# Mutating a nanobody against the A domain of a plant P-type ATPase

The target is the actuator (A) domain of a P-type ATPase from land plants, a member of a family of ATP-driven membrane pumps.

Target sequence: MARLAPKAKILRDGKWNEKDASMLVPGDMISIKLGDIIPADARLLDGDPLKIDQSALTGESLPVTKGPGDGVYSGSTCKQGEMEAVVLATGVHTFFGKAAHLVDSINQVGHFQKVSTKR

The site lies mostly on strands and mixes hydrophobic side chains with charged ones. The binder is a nanobody of 118 residues.

Starting sequence: QVQLVESGGGLVQAGGSLRLSCVVSGSVSNIIVMGWYRQAPGKQRELVAAIILDGRIYYVDSVKGRFTISKDNAKKTVYLQMNSLKPEDTADYFCNLLYQAGGPQDVWGQGTQVTVSS

Folding the sequences together gives this model.
């Protein structure tokens, strides 16, 4: 995933539009479908259950099934399904953004260890 | 401190109706989603209905046409009108509030039991 500012399908002014994911704010409605990199932390609401690959975030290789009411994390990849969701957090306020900040503050011990634990 | 106070649960015969209420107390801004979930014994909690910030409403398929979620902004209250109740609607019903306060906040009520007898 080398996309710097991925696109997201966003509901604004009663219409679905594809826009830069950088424009997302909490409360936006998005559509997540097969092939998408999830652009924000979100709560799933309506659609077909998703299979979510979290390996880029956790290193785990097995996708997890997510349905209405479940949370999904920015940076995960949708491998199956299509759902509408509401954005909860973007940028530094996402789970991944907060986790990356915490790791940086902890990893002051050694440069060798920093290289081997980067995610 | 944001708190959710639920009421309106109880025992009702199949085909009957109940109205659940959830009062949001405390200082809250930037509400994103207000919703109802339910959990039957031995099952996972499931989303029942939600109102999004933009006014969009979602229902799980099993309750469409029977349940109605609504809100009263002046009273800071969310309602779930449940009509044509079925035994499979028997569950603990929980109010949920998602809002922003320096980051996402996810608050739950204590739950109110709905029991539908055949």
């Amino acid at each position: 995933m080398a996309r710097l500012a991925p696109k997201a399908k966003i509901l604004r002014d009663g219409k679905w539009n594809e826009k830069d994911a950088s424009m997302l704010v909490p409360g936006d409605m998005i559509s997540i479908k097969l092939g998408d990199i999830i652009p924000a932390d979100a709560r799933l609401l309506d659609g077909d259950p998703l299979k979510i690959d979290q390996s880029a975030l956790t290193g785990e290789s097995l996708p997890v099934t997510k349905g209405p009411g479940d949370g999904v994390y920015s940076g995960s990849t949708c491998k199956q399904g299509e759902m509408e969701a509401v954005v909860l957090a973007t940028g530094v306020h996402t789970f991944f953004g907060k986790a990356a900040h915490l790791v940086d503050s902890i990893n002051q011990v050694g440069h060798f260890q920093k290289v081997s634990t980067k995610r | 401190q944001v708190q959710l106070v639920e009421s309106g649960g109880g025992l009702v015969q199949a085909g009957g109706s109940l109205r659940l209420s959830c009062v949001v107390s405390g200082s809250v801004s930037n509400i994103i989603v207000m919703g109802w979930y339910r959990q039957a014994p031995g099952k996972q909690r499931e989303l029942v209905a939600a109102i999004i910030l933009d006014g969009r409403i979602y229902y799980v398929d099993s309750v469409k046409g029977r349940f109605t979620i609504s809100k009263d902004n002046a009273k800071k209250t969310v309602y779930l009108q449940m009509n044509s109740l079925k035994p499979e609607d028997t569950a603990d019903y929980f109010c949920n509030l998602l809002y922003q306060a320096g980051g996402p906040q996810d608050v739950w009520g204590q739950g109110t039991q709905v029991t539908v007898s055949s």

Residues are numbered sequentially along each chain, without an antibody numbering scheme. All structures and changes in binding described here were predicted, and none was measured.

At the start, the nanobody's CDR1 and CDR2 lay against a hydrophobic stretch formed by target M29, L45, V86 and L88. Framework Y37 joined N96 and D106 of CDR3 around target R43. Each round mutated the working design, the best one so far, and was compared with it.

## Round 1: L53->S and Y58->V

This pair of CDR2 mutations was strongly disfavored by the calculation. L53 had only grazed target G27, while Y58 had packed on target L45 and D46. The variant had no reliable pose. Valine offers much less surface than an aromatic ring, but this round could not separate the two mutations.

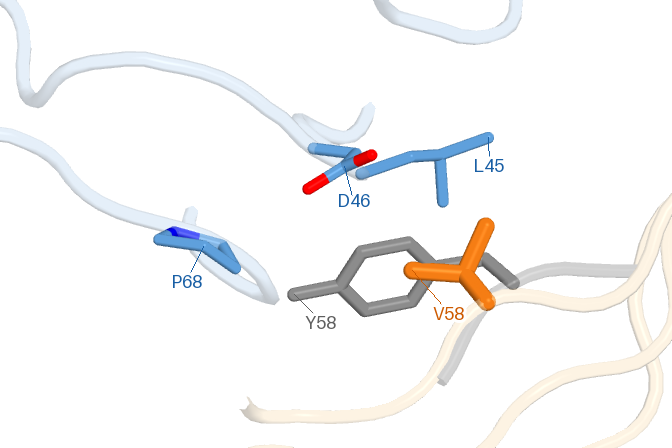
Y58->V near target L45, D46 and P68, with the old side chain gray, the new one orange and target residues blue. Here and below, any dashes link polar atoms that lie close in one sampled model; the discussion ignores those that don't recur across predictions.

## Round 2: D106->Y

The calculation strongly disfavored D106->Y in CDR3. The aspartate had formed a salt bridge with target R43, and the variant could not be placed with confidence. Tyrosine is bulky and neutral, so it probably left the arginine without a countercharge.

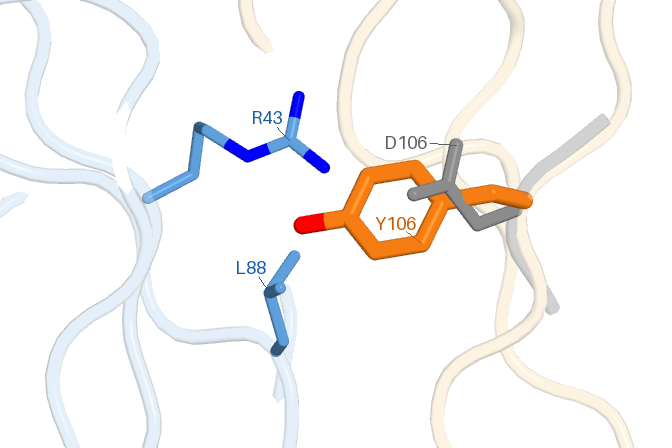
D106->Y laid onto the earlier design's pose, beside target R43 and L88.

## Round 3: G102->N

G102->N, also in CDR3, was heavily disfavored. The glycine had barely reached target H93, and the variant yielded no trustworthy pose. So faint a contact does not explain the result, although glycine may allow a loop shape that asparagine adopts less easily.

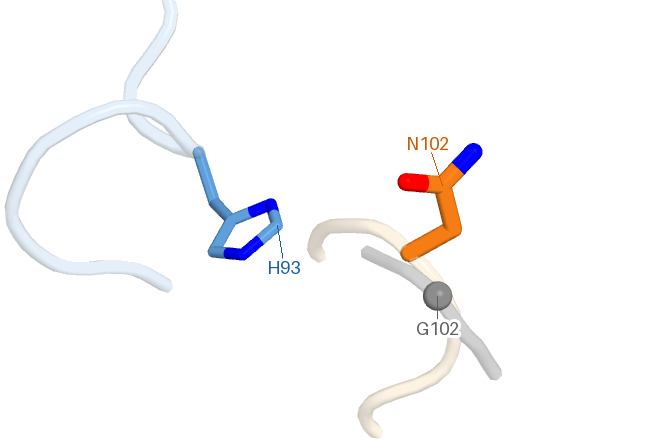
G102->N laid onto the earlier design's pose, beside target H93.

## Round 4: Y58->F

Y58->F was favored by the calculation and entered the working design. Phenylalanine kept the packing on target L45 and D46 and also reached target M29. Removing the hydroxyl while keeping the ring plausibly suited these nonpolar neighbors, since a partly buried hydroxyl is costly without a good partner.

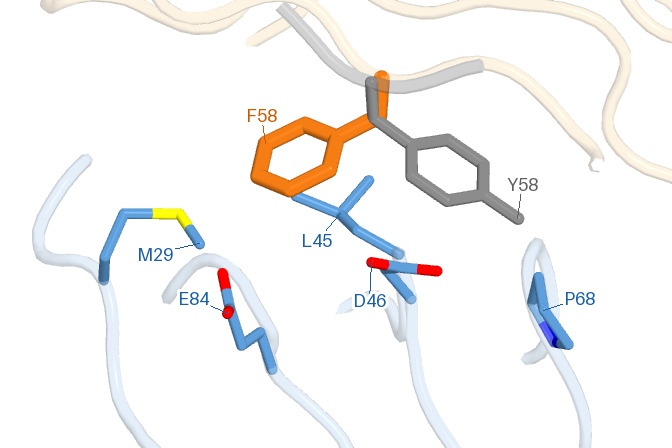
Y58->F among target M29, L45, D46, P68 and E84.

## Round 5: L53->S

On its own, L53->S left the prediction about the same and was not kept. Serine made no lasting contact where leucine had brushed target G27, and binder V33 lost its packing on target V86. Leucine thus seemed dispensable, which points to Y58->V as the likelier cause of the loss in round 1.

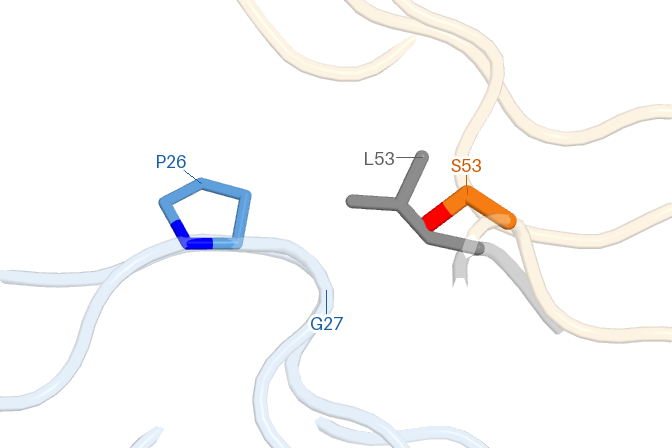
L53->S near target P26 and G27.

## Round 6: V33->F and N96->Y

Together, V33->F in CDR1 and N96->Y in CDR3 were strongly disfavored. V33 had packed on target V86, and N96 had hydrogen-bonded to target R43. No dependable pose emerged. Either ring might have crowded a space that fitted a smaller residue.

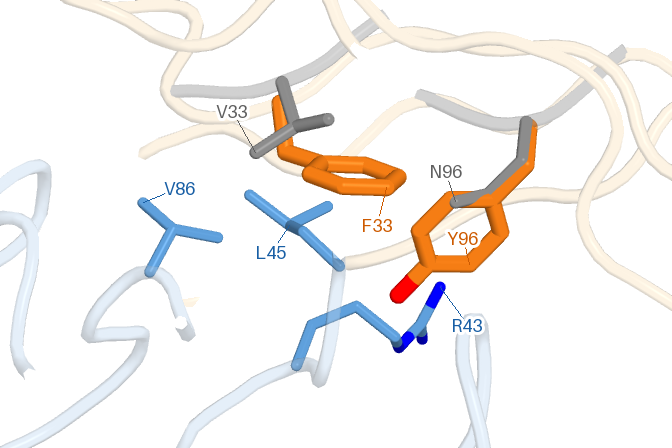
V33->F and N96->Y laid onto the earlier design's pose, with target R43, L45 and V86.

## Round 7: Q100->W

The calculation came out heavily against Q100->W in CDR3. Glutamine had packed on target P26 and hydrogen-bonded to the backbone of target L88. Tryptophan still met P26 and added target A89 and H93, but the hydrogen bond was gone. Broader packing apparently could not replace that well-placed polar contact.

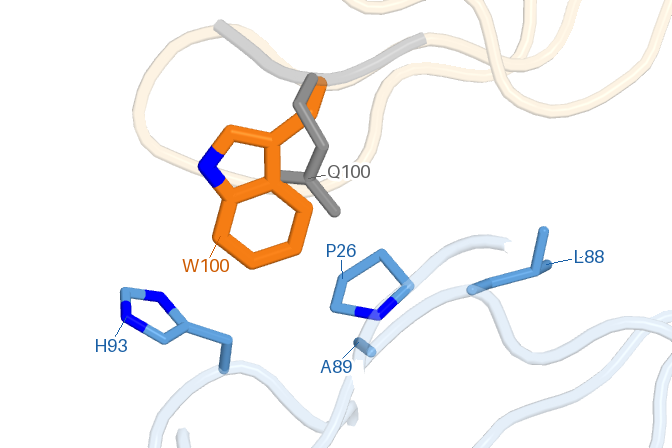
Q100->W with target P26, L88, A89 and H93.

## Round 8: R56->N

R56->N in CDR2 was strongly disfavored. Arginine had made a salt bridge with target E84, and the variant had no credible pose. Asparagine lacks both the charge and the reach, which probably removed an anchor on this side of the site.

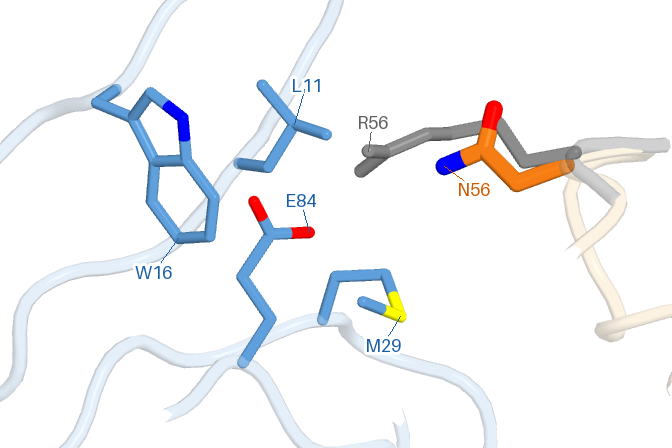
R56->N laid onto the earlier design's pose, with target L11, W16, M29 and E84.

## Round 9: L53->F

With L53->F, the design was heavily disfavored. Phenylalanine packed on target G27, which leucine had only skimmed, so the contacts alone do not explain the loss. Since serine was tolerated here, the ring may simply have been too large.

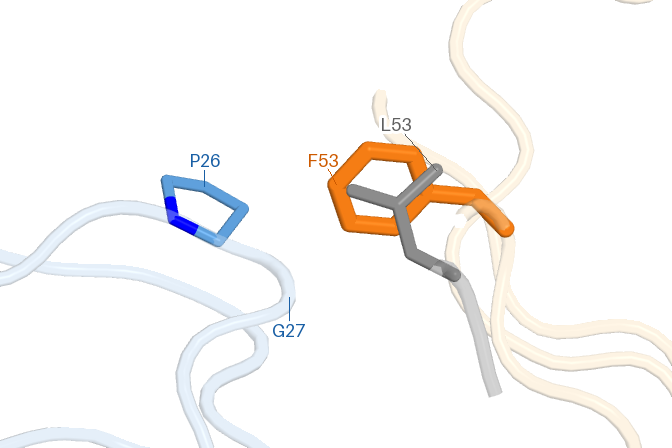
L53->F near target P26 and G27.

## Round 10: Q100->M

The calculation strongly disfavored Q100->M. In place of glutamine's contacts with target P26 and L88, there was no reliable pose to inspect. Methionine is similar in length but lacks the amide, again suggesting that the hydrogen bond to the target backbone mattered.

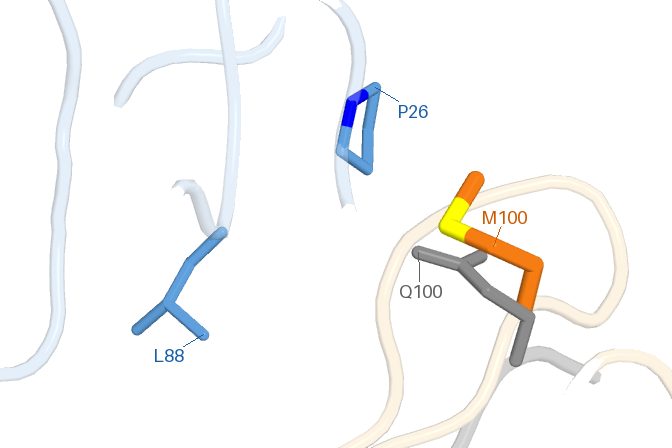
Q100->M beside target P26 and L88.

## Round 11: N96->Q

N96->Q was strongly disfavored as well. Asparagine had hydrogen-bonded to target R43, whereas the glutamine variant could not be confidently positioned. The amide was preserved, so one extra methylene may have been enough to misplace it. Limited room here would also fit round 6.

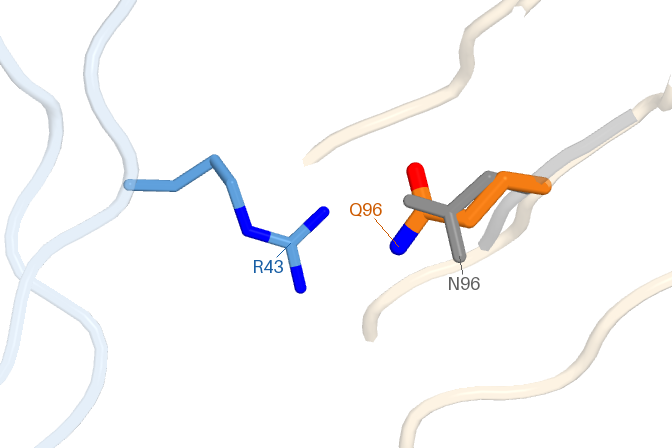
N96->Q beside target R43.

## Round 12: D106->Y

Tried again, now alongside F58, D106->Y remained heavily disfavored. The residue that paired with target R43 was gone, and once more no pose was dependable. The improvement in CDR2 evidently could not compensate.

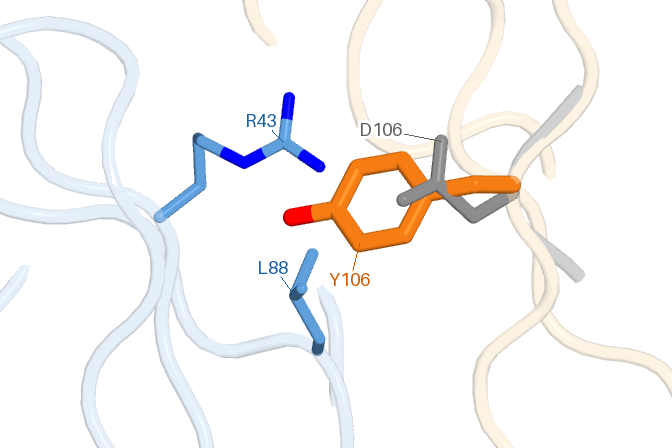
D106->Y laid onto the earlier design's pose, with target R43 and L88.

## Round 13: I52->V

The calculation favored I52->V in CDR2, and it joined F58 in the working design. Valine packed on target M29 just as isoleucine had, while binder I32 gained packing on target L88. Trimming one carbon may have let the neighboring loops settle more closely onto the hydrophobic surface.

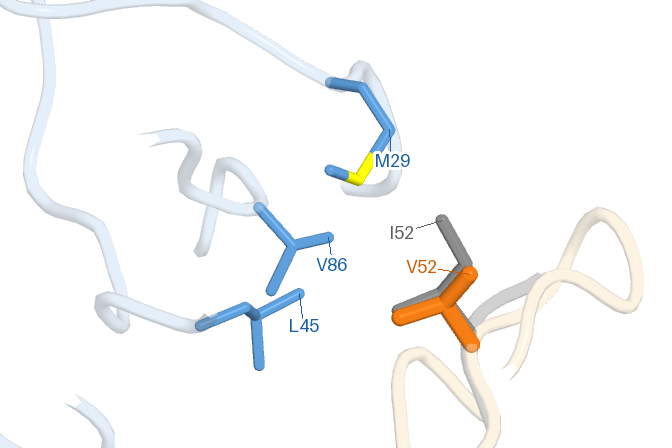
I52->V with target M29, L45 and V86.

## Round 14: Q100->G

Q100->G was strongly disfavored. Glycine held no steady contact with the target, giving up both the packing on P26 and the hydrogen bond to L88. Large, similar-sized and minimal replacements had now all fared badly, and their shared lack of glutamine's amide is the simplest explanation.

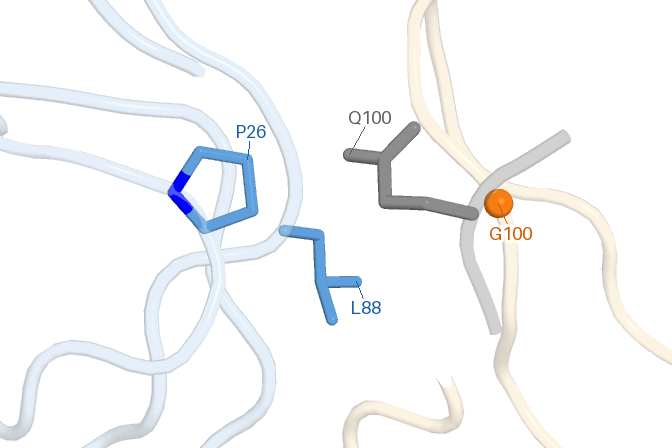
Q100->G near target P26 and L88.

## Round 15: I32->S

In CDR1, I32->S was disfavored by the calculation. Isoleucine had packed on target V86 and L88, but serine only brushed target P26, G27 and V86. Framework L47 also lost its packing on target G69. A small polar side chain probably covered this hydrophobic patch poorly.

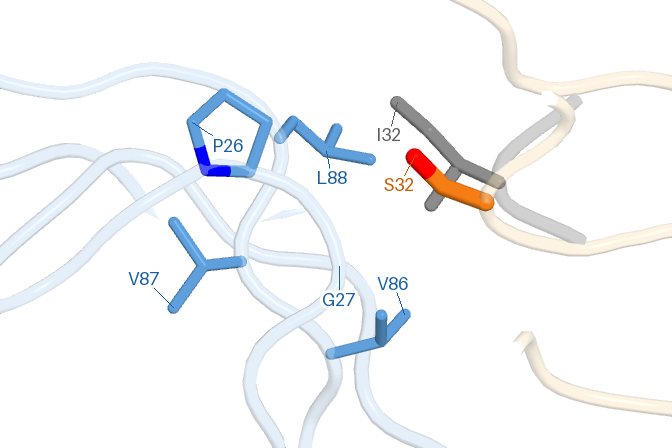
I32->S with target P26, G27, V86, V87 and L88.

## Round 16: L53->V and D54->N

This CDR2 pair was favored, and both mutations passed into the working design. V53 packed on target G27, where leucine had made only glancing contact. D54 had grazed target M29, and N54 lightly touched both M29 and target L11. Binder F58 also gained packing on target E84.

Compact valine may fit the surface at G27 better, and removing a negative charge may help near the acidic E84. Neither mutation was tried alone, so the credit belongs to the pair.

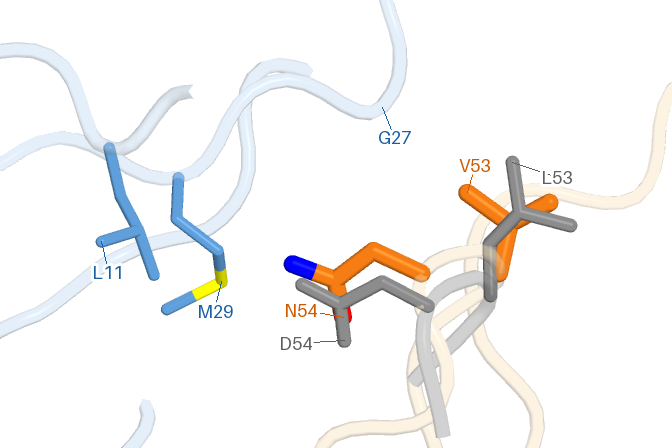
L53->V and D54->N with target L11, G27 and M29.

## Round 17: D106->Y

In the updated working design, D106->Y was again strongly disfavored. This time there was a pose, in which tyrosine barely met target R43 and L88 and the salt bridge was absent. Binder N96 lost its hydrogen bond to R43, while binder I32 and P104 lost packing on target V86 and L88, respectively. The charge pair may therefore help hold the wider interface in place.

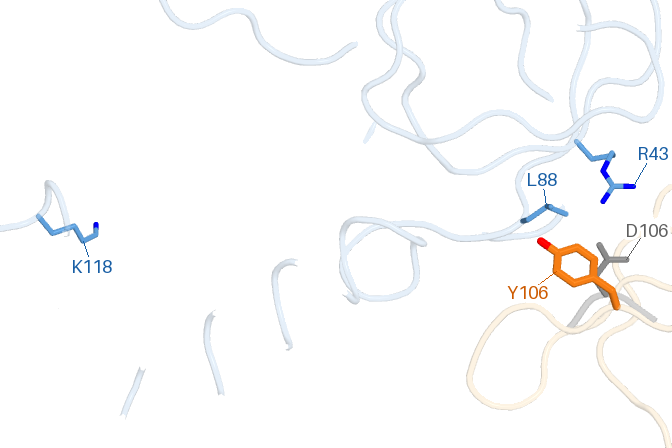
D106->Y with target R43, L88 and K118.

## Round 18: I32->V and F58->N

The calculation disfavored the combination of I32->V and F58->N. Isoleucine's packing on target P26, V86 and L88 faded to light touches with valine. Phenylalanine had covered target M29, L45, D46 and E84, of which asparagine kept only L45. Binder R56 gained packing on M29, but binder P104 lost it on L88. Both mutations removed nonpolar surface, and either could have caused the decline.

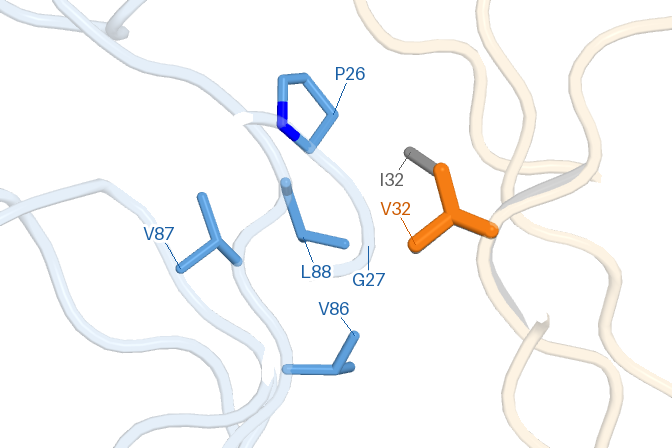
I32->V with target P26, G27, V86, V87 and L88.

## Round 19: D106->E

D106->E made no appreciable difference to the calculation, and aspartate was retained. Glutamate preserved the salt bridge with target R43, although binder N96 lost its hydrogen bond to R43 and binder I32 its packing on target V86. Set against tyrosine, this suggests that charge mattered more here than exact length.

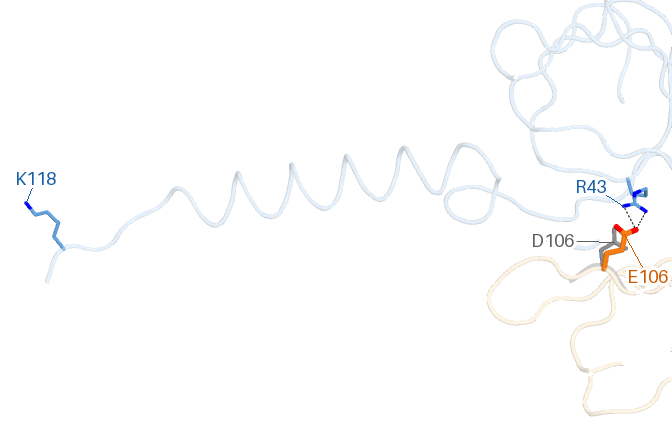
D106->E with target R43 and K118.

## The resulting design and what the target wants

The best design overall carried I52->V, L53->V, D54->N and Y58->F, all in CDR2. It was strongly favored over the start by the calculation, and its interface was predicted with confidence.

Final sequence: QVQLVESGGGLVQAGGSLRLSCVVSGSVSNIIVMGWYRQAPGKQRELVAAIVVNGRIFYVDSVKGRFTISKDNAKKTVYLQMNSLKPEDTADYFCNLLYQAGGPQDVWGQGTQVTVSS

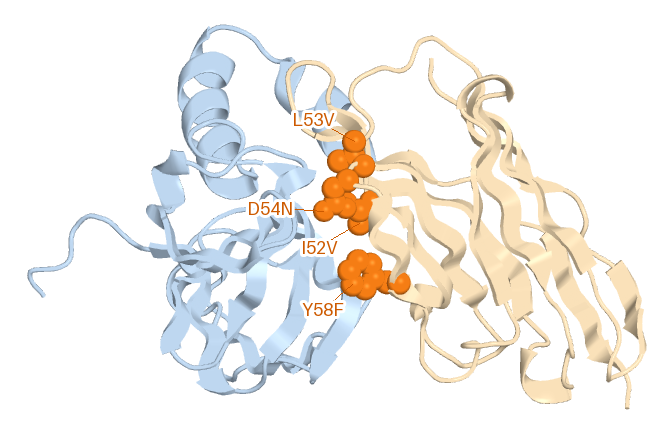
The final complex, with the target pale blue, the binder pale orange and the side chains that differ from the start as orange spheres.

The predictions favor a binder that keeps its polar anchors. Target R43 wants an acidic side chain at binder position 106 and the short amide of N96, and it also receives a hydrogen bond from Y37. Target E84 pairs with the long, positive R56, and the backbone of target L88 is best met by Q100.

Between these anchors, the predictions favor well-fitted hydrophobic packing: isoleucine at binder position 32 against target P26, V86 and L88, valine at 52 against target M29 and V86, and phenylalanine at 58 across target M29 and L45. V53 with neutral N54 suits the edge near target G27. Binder V33, L47, L98 and P104 complete the packing, though none was varied alone.

The calculations argue against removing either salt bridge, lengthening N96, replacing Q100 or G102, and putting a large ring at position 53. They also caution against shrinking I32 or giving up the ring at 58. On this surface, the predicted gains came from conservative changes that left the anchors intact.